# Editing a nanobody against a Brevibacillus thioredoxin domain

The target is a thioredoxin domain-containing protein from Brevibacillus.

Target sequence: MKEIIDVQKVIQVDLLHTEYSIFYLYTPLCGTCQIASQMVTMLEQLFPSVVFYRVNINTHKKLAQDWKITSVPCLIIYQRDREVARKYAFESVPDLYSWLQSLSIFQ

Starting nanobody, numbered sequentially along the chain: EVQLVESGGGLVQPGRSLTLSCAASGFTVSLYNMGWYRQAPGKQRELVAAIEGSSTRYADSVKGRFTISRDNAKNSIYLQMNSLRPEDTALYYCAAARPGSIDDYWGQGTQVTVSS

Backbone model:
């Protein structure tokens, strides 16, 4: 996953040139985020055409407010510059894979 | 009201040891994810150590030298810093978060300076 340093560049520029982007949102002081990060890393290998980002919410508080993030870990799916789905429950890689496959954007 | 008060910072020579303390009030430390961050001048704040339930985690730069611990009776956490190096010089912050929360609580910080 690509760690976001400049979130405004990603939102304003990179998303416009990418069909699908996935954002993994976390905080460093979050033990469940360590497990979820491993799941998302494996998920990334199953979707090589999708760009995966990771975002530290502690250093991107405005993004958390603008996107109305309520908890971590969180996955958010963008199609170009538009959010199309989000998930707060990380049960397993097969569950995450099935969830992504069920979205009409991956049909 | 959540409050975190760090103490134990100071000026020390390289190779020496220092213990930081963080007294918490307004919550029970054993129910929160607790940790120590540090920020050197011109650098981003980084997680140094965390204690989450019975688990501990450390930044690679401090593994084997630093130890985080919790004393539930004193509602406090500690950072034992051994074999201190000049690059450990930073403002050290105690931090707390409820599991899954995006809102972290921070202390005011305690300065650690390691110089010969």
């Amino acid at each position: 996953m690509k760690e976001i340093i400049d979130v405004q560049k990603v939102i304003q520029v990179d998303l416009l040139h990418t069909e699908y982007s996935i954002f993994y949102l976390y905080t460093p002081l979050c033990g469940t985020c360590q497990i979820a990060s491993q799941m998302v890393t494996m998920l990334e290998q199953l979707f090589p055409s999708v760009v995966f980002y990771r975002v530290n919410i502690n250093t991107h508080k405005k993004l958390a407010q603008d996107w109305k993030i309520t908890s971590v870990p969180c996955l958010i799916i963008y199609q170009r510059d538009r959010e199309v789905a989000r998930k707060y429950a990380f049960e397993s890689v097969p569950d995450l894979y099935s969830w992504l496959q069920s979205l009409s954007i991956f049909q | 009201e959540v409050q975190l008060v760090e103490s134990g910072g100071g000026l020390v020579q390289p190779g020496r040891s220092l213990t930081l303390s963080c007294a918490a009030s307004g919550f029970t430390v054993s129910l929160y994810n607790m940790g120590w961050y540090r920020q050197a001048p011109g650098k981003q704040r980084e997680l140094v150590a965390a204690i989450e339930g019975s688990s501990t985690r450390y930044a690679d730069s401090v593994k084997g030298r630093f130890t985080i611990s919790r004393d539930n009776a004193k509602n406090s956490i500690y950072l034992q810093m051994n074999s201190l190096r000049p690059e450990d010089t930073a403002l050290y912050y105690c931090a707390a978060a409820r599991p899954g929360s995006i809102d972290d609580y921070w202390g005011q910080g305690t300065q650690v300076t390691v110089s010969s």

All structures and changes in binding described here are computed predictions, not measurements.

Variant 1. M34W and G35V, together in CDR1, make the nanobody far less likely to bind, by the model. Both original residues only graze the target's L29, and the edited binder has no reliable placement. The larger side chains may crowd L29 or disturb the nanobody's own fold, but their effects cannot be separated. The starting design stays.

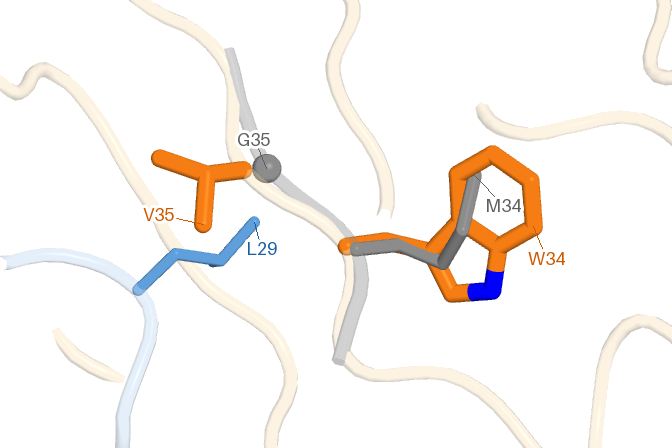
M34W and G35V laid onto the earlier pose near target L29, with old side chains in gray, new ones in orange and the target in blue. Each close-up shows one of several predicted models, with close polar atoms joined by dashes; the text follows the consensus of the predictions, so the two can differ.

Variant 2. With A96K in CDR3, predicted affinity falls. The alanine makes only faint contact with target L29, and with lysine the model cannot settle on a binding position. A long, charged side chain is probably a poor neighbor for that leucine, and the edit is dropped.

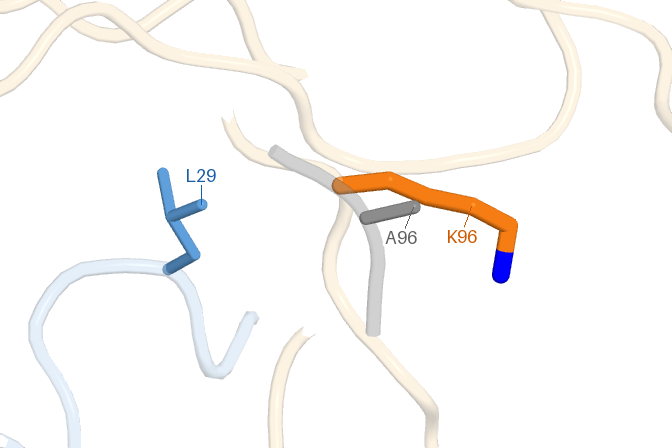
A96K beside target L29.

Variant 3. G100N in CDR3 raises predicted affinity. The glycine's backbone hydrogen-bonds to the backbone of target V72. Asparagine keeps that link and uses its side chain to bond with target T32 and the V72 backbone. Elsewhere, binder N33 and R57 gain bonds to the target's L29 backbone and binder D103 forms a salt bridge with target K61, while binder E52 loses its bond to target C30. The benefit could come from the new amide or from these wider adjustments. This becomes the best design so far.

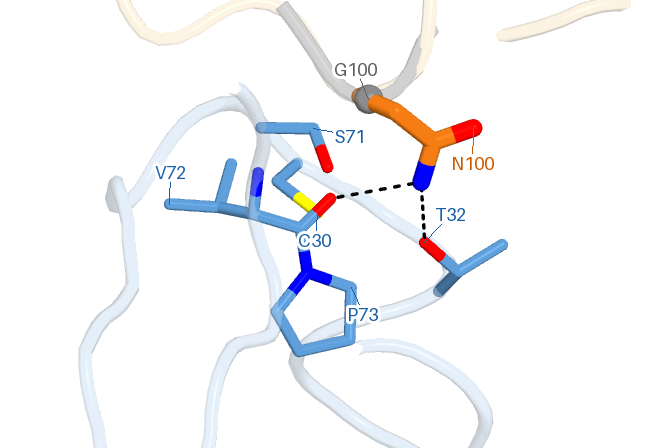
G100N with target C30, T32, S71, V72 and P73.

Variant 4. I102Y in CDR3 leaves the design less likely to bind, by the model. Isoleucine rests against target I57, I69 and S71, with a backbone hydrogen bond to K61. Tyrosine lies against target I57, A64, I69, T70 and V72 and bonds to the I69 backbone, but the K61 link goes. So do binder N33's bond to target L29 and binder N100's side-chain bond to target V72. Making room for the ring may pull these other contacts out of line, so I102 stays.

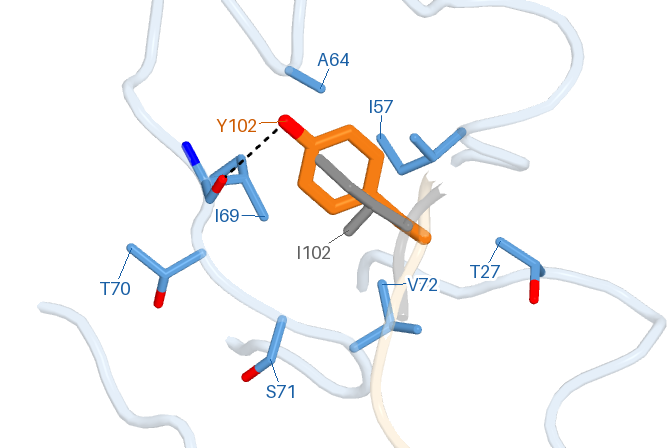
I102Y among target I57, A64, I69, T70, S71 and V72.

Variant 5. Pairing N33F in CDR1 with E52L in CDR2 sends predicted affinity sharply down. N33 hydrogen-bonds to the target backbone at L29, and E52 does so at G31. Neither replacement side chain can make such a bond, and no dependable complex emerges. Lost polar contacts or added bulk could be responsible, and the pair does not show which edit matters more.

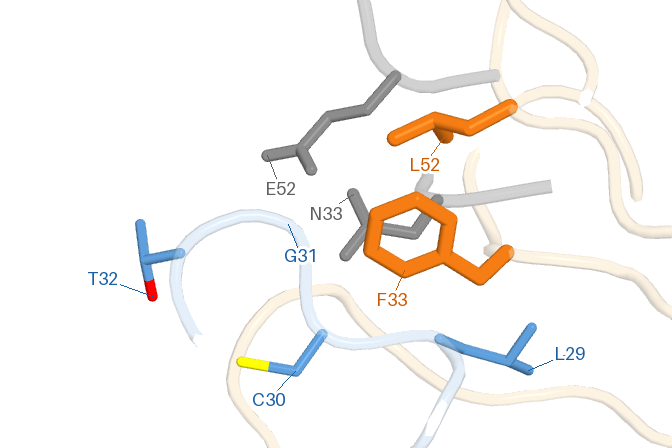
N33F and E52L near target L29, C30, G31 and T32.

Variant 6. R57L in CDR2 and I102H in CDR3 make binding much less likely, by the model. R57 donates hydrogen bonds to the backbone of target P28 and L29 and leans on Q34, while I102 sits against target I57, I69 and S71. After the edits, the binder's position is uncertain. Leucine cannot replace arginine's bonds, and histidine brings a polar ring to a largely hydrophobic patch, so either could contribute.

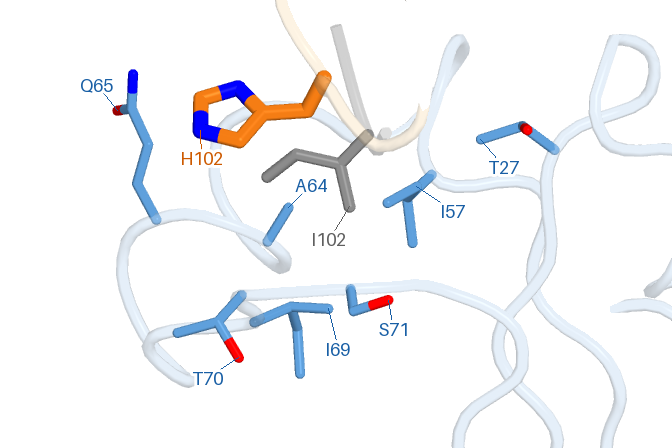
I102H with target I57, A64, Q65, I69, T70 and S71.

Variant 7. Predicted affinity rises with N33D. The residue stays against target L29, but its hydrogen bond moves from the backbone of L29 to that of G31. Target G31 begins a helix, where exposed backbone NH groups tend to welcome a negative charge, which may explain the gain. Binder E52 also regains its bond to target C30 and settles against G31, while binder R57 gives up its bond to target L29. The best design so far now carries N33D and G100N.

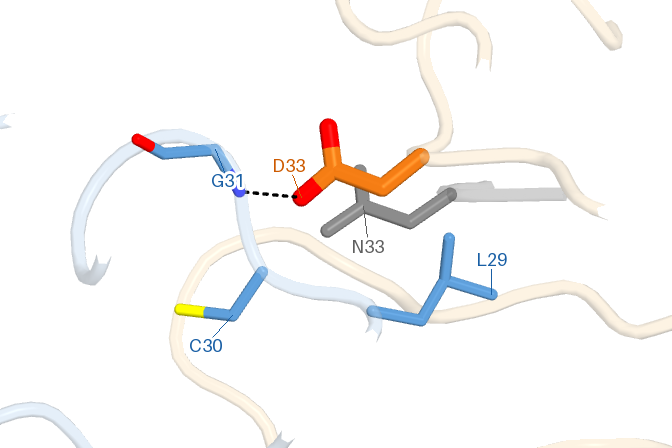
N33D beside target L29, C30 and G31.

Variant 8. I102F causes a large fall in predicted affinity. In the best design so far, the isoleucine nestles against target I69, S71 and V72, whereas the phenylalanine version has no convincing fit. Both residues are hydrophobic, so this result, together with the tyrosine one, suggests that shape matters: the patch seems to suit a compact, branched side chain better than a broad ring.

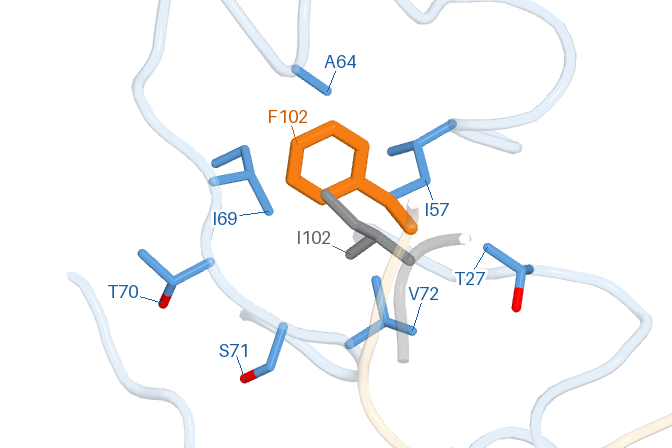
I102F among target I57, A64, I69, T70, S71 and V72.

Variant 9. With G35M and R57Y, the nanobody is far less likely to bind, by the model. It also shifts on the target. Position 35 moves from the edge of target L29 to N58, and position 57 leaves target P28 and Q34 for T59. Binder D33 and E52 lose their bonds to the target backbone, and framework residue L47 comes away from target P28. Added bulk at 35, the loss of arginine or both may dislodge the binder from this loop.

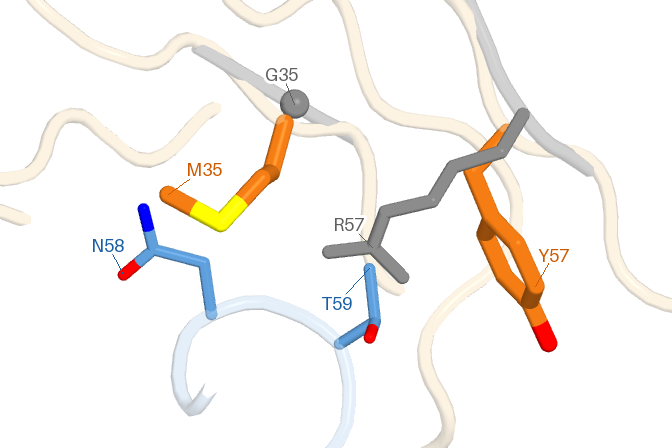
G35M and R57Y near target N58 and T59, with the old binder laid onto the new pose.

Variant 10. D33E leaves predicted affinity about the same. Glutamate keeps the contact with target L29 and the bond to the G31 backbone, and also touches C30. Binder R57 recovers its bond to target L29, while binder E52 loses its hold on target C30 and G31, and binder I102 parts from target V72. Either acid appears able to serve the start of the helix. D33 is retained.

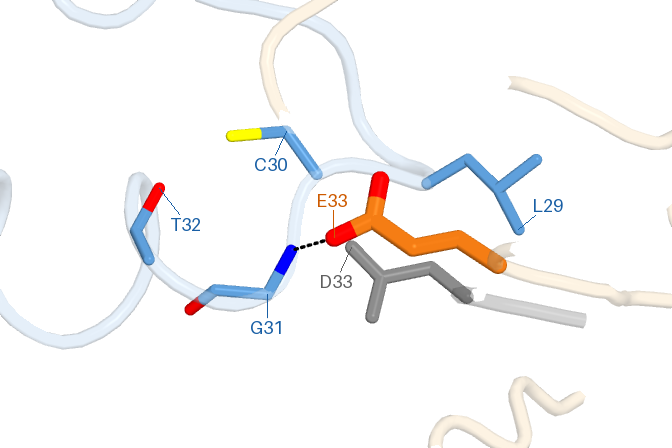
D33E with target L29, C30, G31 and T32.

Variant 11. Predicted affinity drops steeply when D33E is combined with G35K. Before the edits, D33 bonds to target G31 and G35 just brushes target L29. Afterward, the model cannot place the binder with confidence. Since D33E alone makes little difference, lysine is the likely cause, perhaps because it forces length and charge into a tight space beside the leucine.

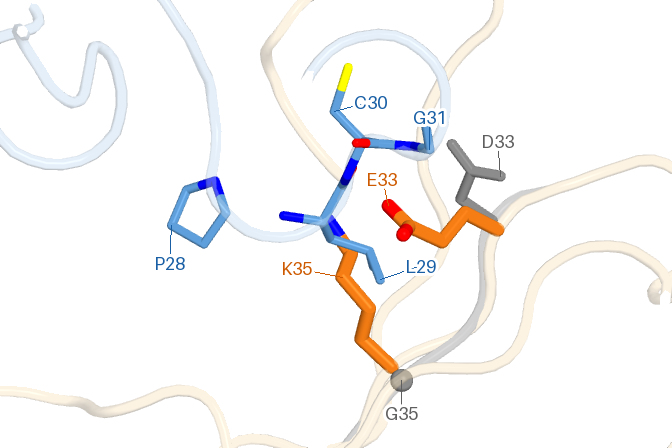
D33E and G35K laid onto the earlier pose, with target P28, L29, C30 and G31.

Variant 12. R57L on its own makes the design much less likely to bind, by the model. Arginine bonds to the backbone of target P28 and lies along Q34, while leucine yields no reliable arrangement. Arginine's reach and hydrogen-bonding tip appear important here. This edit might also account for variant 6, which leaves the effect of I102H unknown.

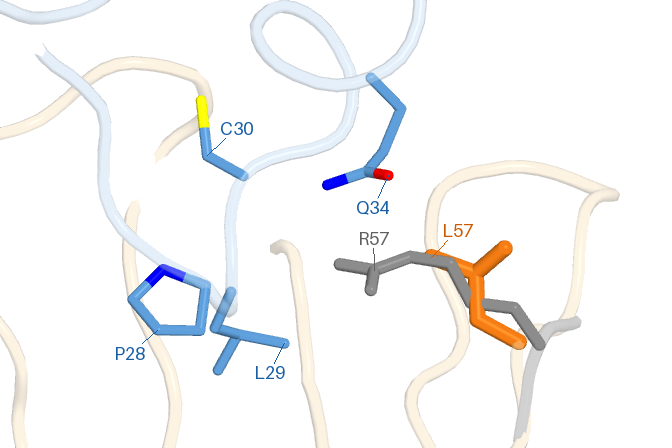
R57L laid onto the earlier pose, with target P28, L29, C30 and Q34.

Variant 13. G35A with A97G lowers predicted affinity greatly. Binder G35 skims target L29 and A97 presses against it, but the edited pair gives no clear binding position. One edit adds a methyl group and the other removes one, which may spoil the fit around the leucine. Neither is tested alone, so the blame cannot be assigned.

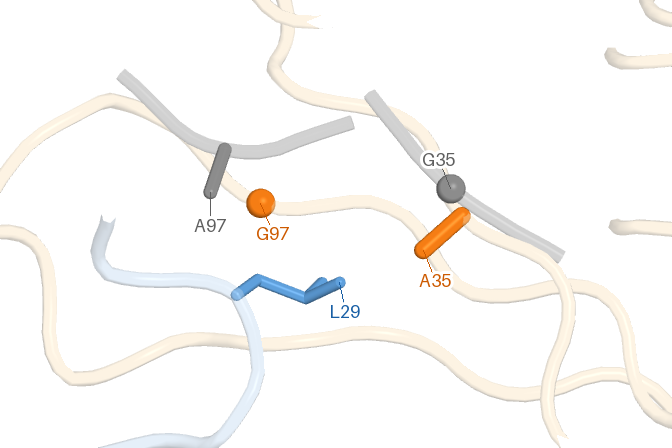
G35A and A97G around target L29.

Variant 14. N100G, a return to the starting residue, is about as likely to bind as the best design so far, by the model. The side-chain bonds to target T32 and V72 disappear, but the backbone link to V72 survives and the glycine backbone bonds to target S71. Binder L47 gains contact with target L29, and binder I102 with target I57. These contacts may compensate, and with D33 present the asparagine seems dispensable. N100 is nevertheless carried forward.

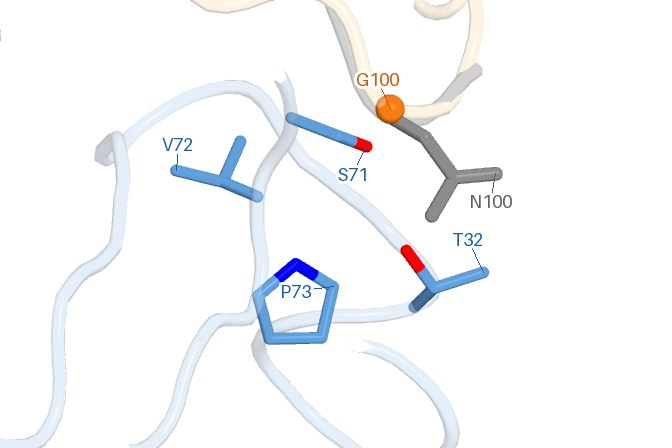
N100G with target T32, S71, V72 and P73.

Variant 15. D33R brings a steep fall in predicted affinity. Aspartate touches target L29 and accepts a hydrogen bond from the G31 backbone, whereas arginine leaves the complex poorly defined. This fits the idea that the start of the helix prefers a negative partner, although arginine's size could also be at fault.

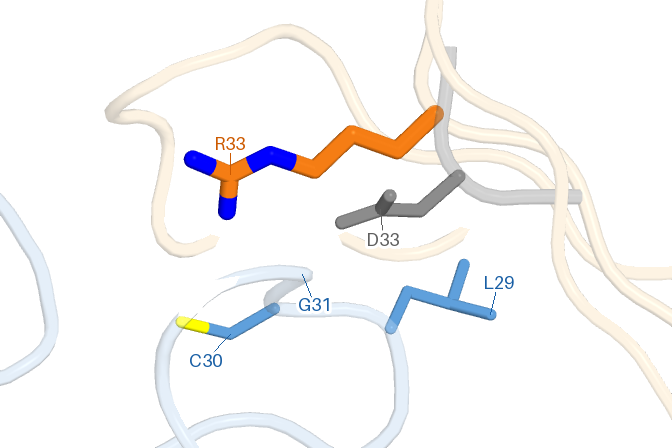
D33R beside target L29, C30 and G31.

Variant 16. P99I and D104V, both in CDR3, make the design more likely to bind, by the model. P99 has no consistent target contact, and I99 only grazes target T32. D104 hydrogen-bonds to target N58, which V104 merely brushes. The backbone of binder I102 now bonds to N58 instead, though I102 loses contact with target I69, and binder L47 reaches target L29. The edited residues' own contacts do not explain the gain, which may reflect a change in loop shape. Both edits join the best design so far, with their separate contributions unknown.

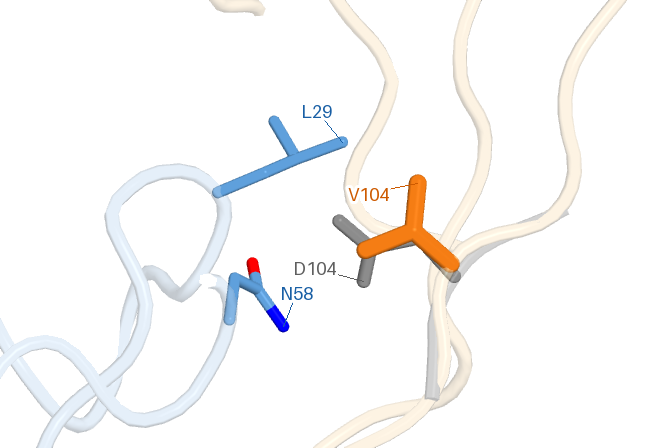
D104V with target L29 and N58.

Variant 17. Predicted affinity holds steady with A96S. Serine, like alanine, makes only glancing contact with target L29, although neighboring binder A97 loses its own contact with that leucine. Compared with the earlier lysine, this suggests that a small side chain is tolerated even when polar. A96 stays.

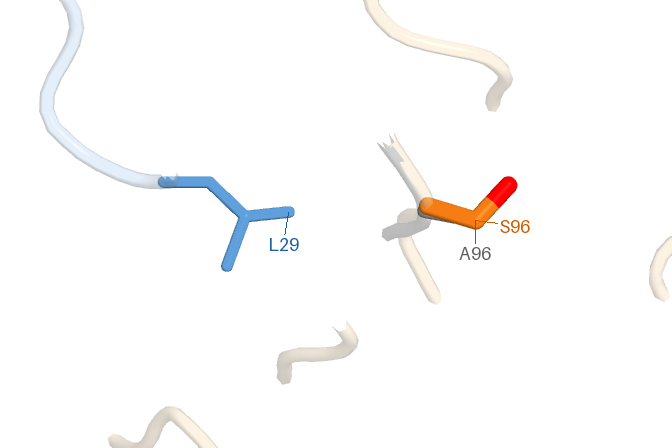
A96S beside target L29.

Variant 18. E52F makes little difference to predicted affinity. Glutamate bonds to the backbone of target C30 and touches G31, while phenylalanine spreads across target L29, C30, G31 and Q34. Binder R57 switches its hydrogen bond from target P28 to Q34, and binder L47 loses target L29. Broader surface contact plausibly offsets the missing bond, but the edit is not kept.

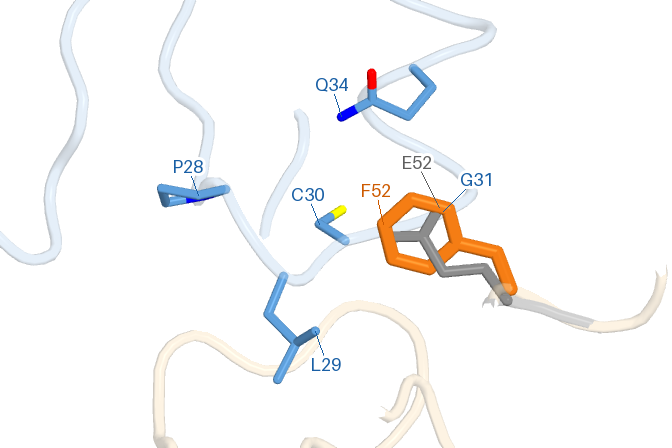
E52F with target P28, L29, C30, G31 and Q34.

Variant 19. With E52Y, the design is about equally likely to bind, by the model. Tyrosine trades glutamate's bond to the target's C30 backbone for one to the P28 backbone, and covers L29, C30, G31 and Q34. Binder L47 and A97 both lose contact with target L29. The gains and losses seem to balance, and E52 remains.

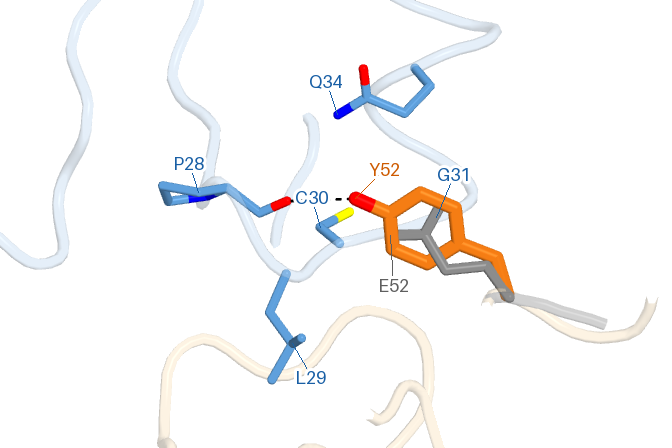
E52Y with target P28, L29, C30, G31 and Q34.

The best design overall is variant 16, which carries N33D, P99I, G100N and D104V. By the model, it is far more likely to bind than the starting nanobody.

Final sequence: EVQLVESGGGLVQPGRSLTLSCAASGFTVSLYDMGWYRQAPGKQRELVAAIEGSSTRYADSVKGRFTISRDNAKNSIYLQMNSLRPEDTALYYCAAARINSIDVYWGQGTQVTVSS

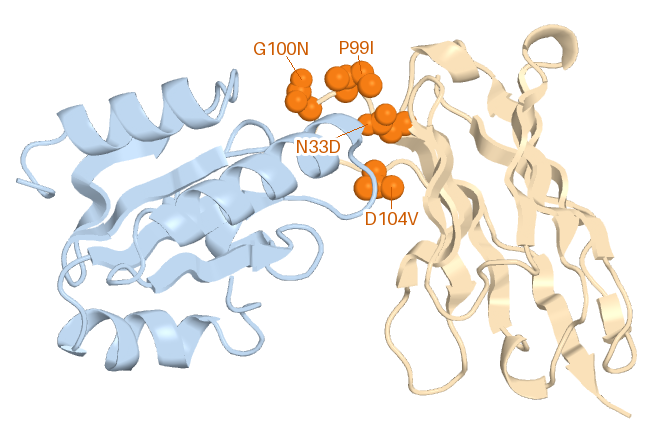
The final complex, with the target in pale blue, the binder in pale orange and side chains that differ from the start as orange spheres.

The predictions favor a binder that surrounds the target's L29 and hydrogen-bonds to the backbone on either side of it. Binder position 33 does best with an acid, D or E, facing the helix that starts at target G31, and position 57 with an arginine that reaches target P28 and Q34. Binder Y37, L47 and A97 supply close contact with the leucine. Position 52 is more permissive, accepting either glutamate or an aromatic ring that lies over the same stretch.

In CDR3, the predictions favor a branched, hydrophobic isoleucine at 102 against target I57, S71 and V72, and a backbone hydrogen bond from position 100 to V72. Asparagine and glycine serve about equally there once D33 is present. I99 and V104 are favored as a pair, despite making little direct contact.

The changes to avoid, by the model, are aromatic rings at binder position 102, arginine at 33, leucine at 57 and lysine at 96, where alanine or serine fits. Glycine is the safest choice at 35, since every variant that enlarges it has much lower predicted affinity, although each of those also carries a second edit.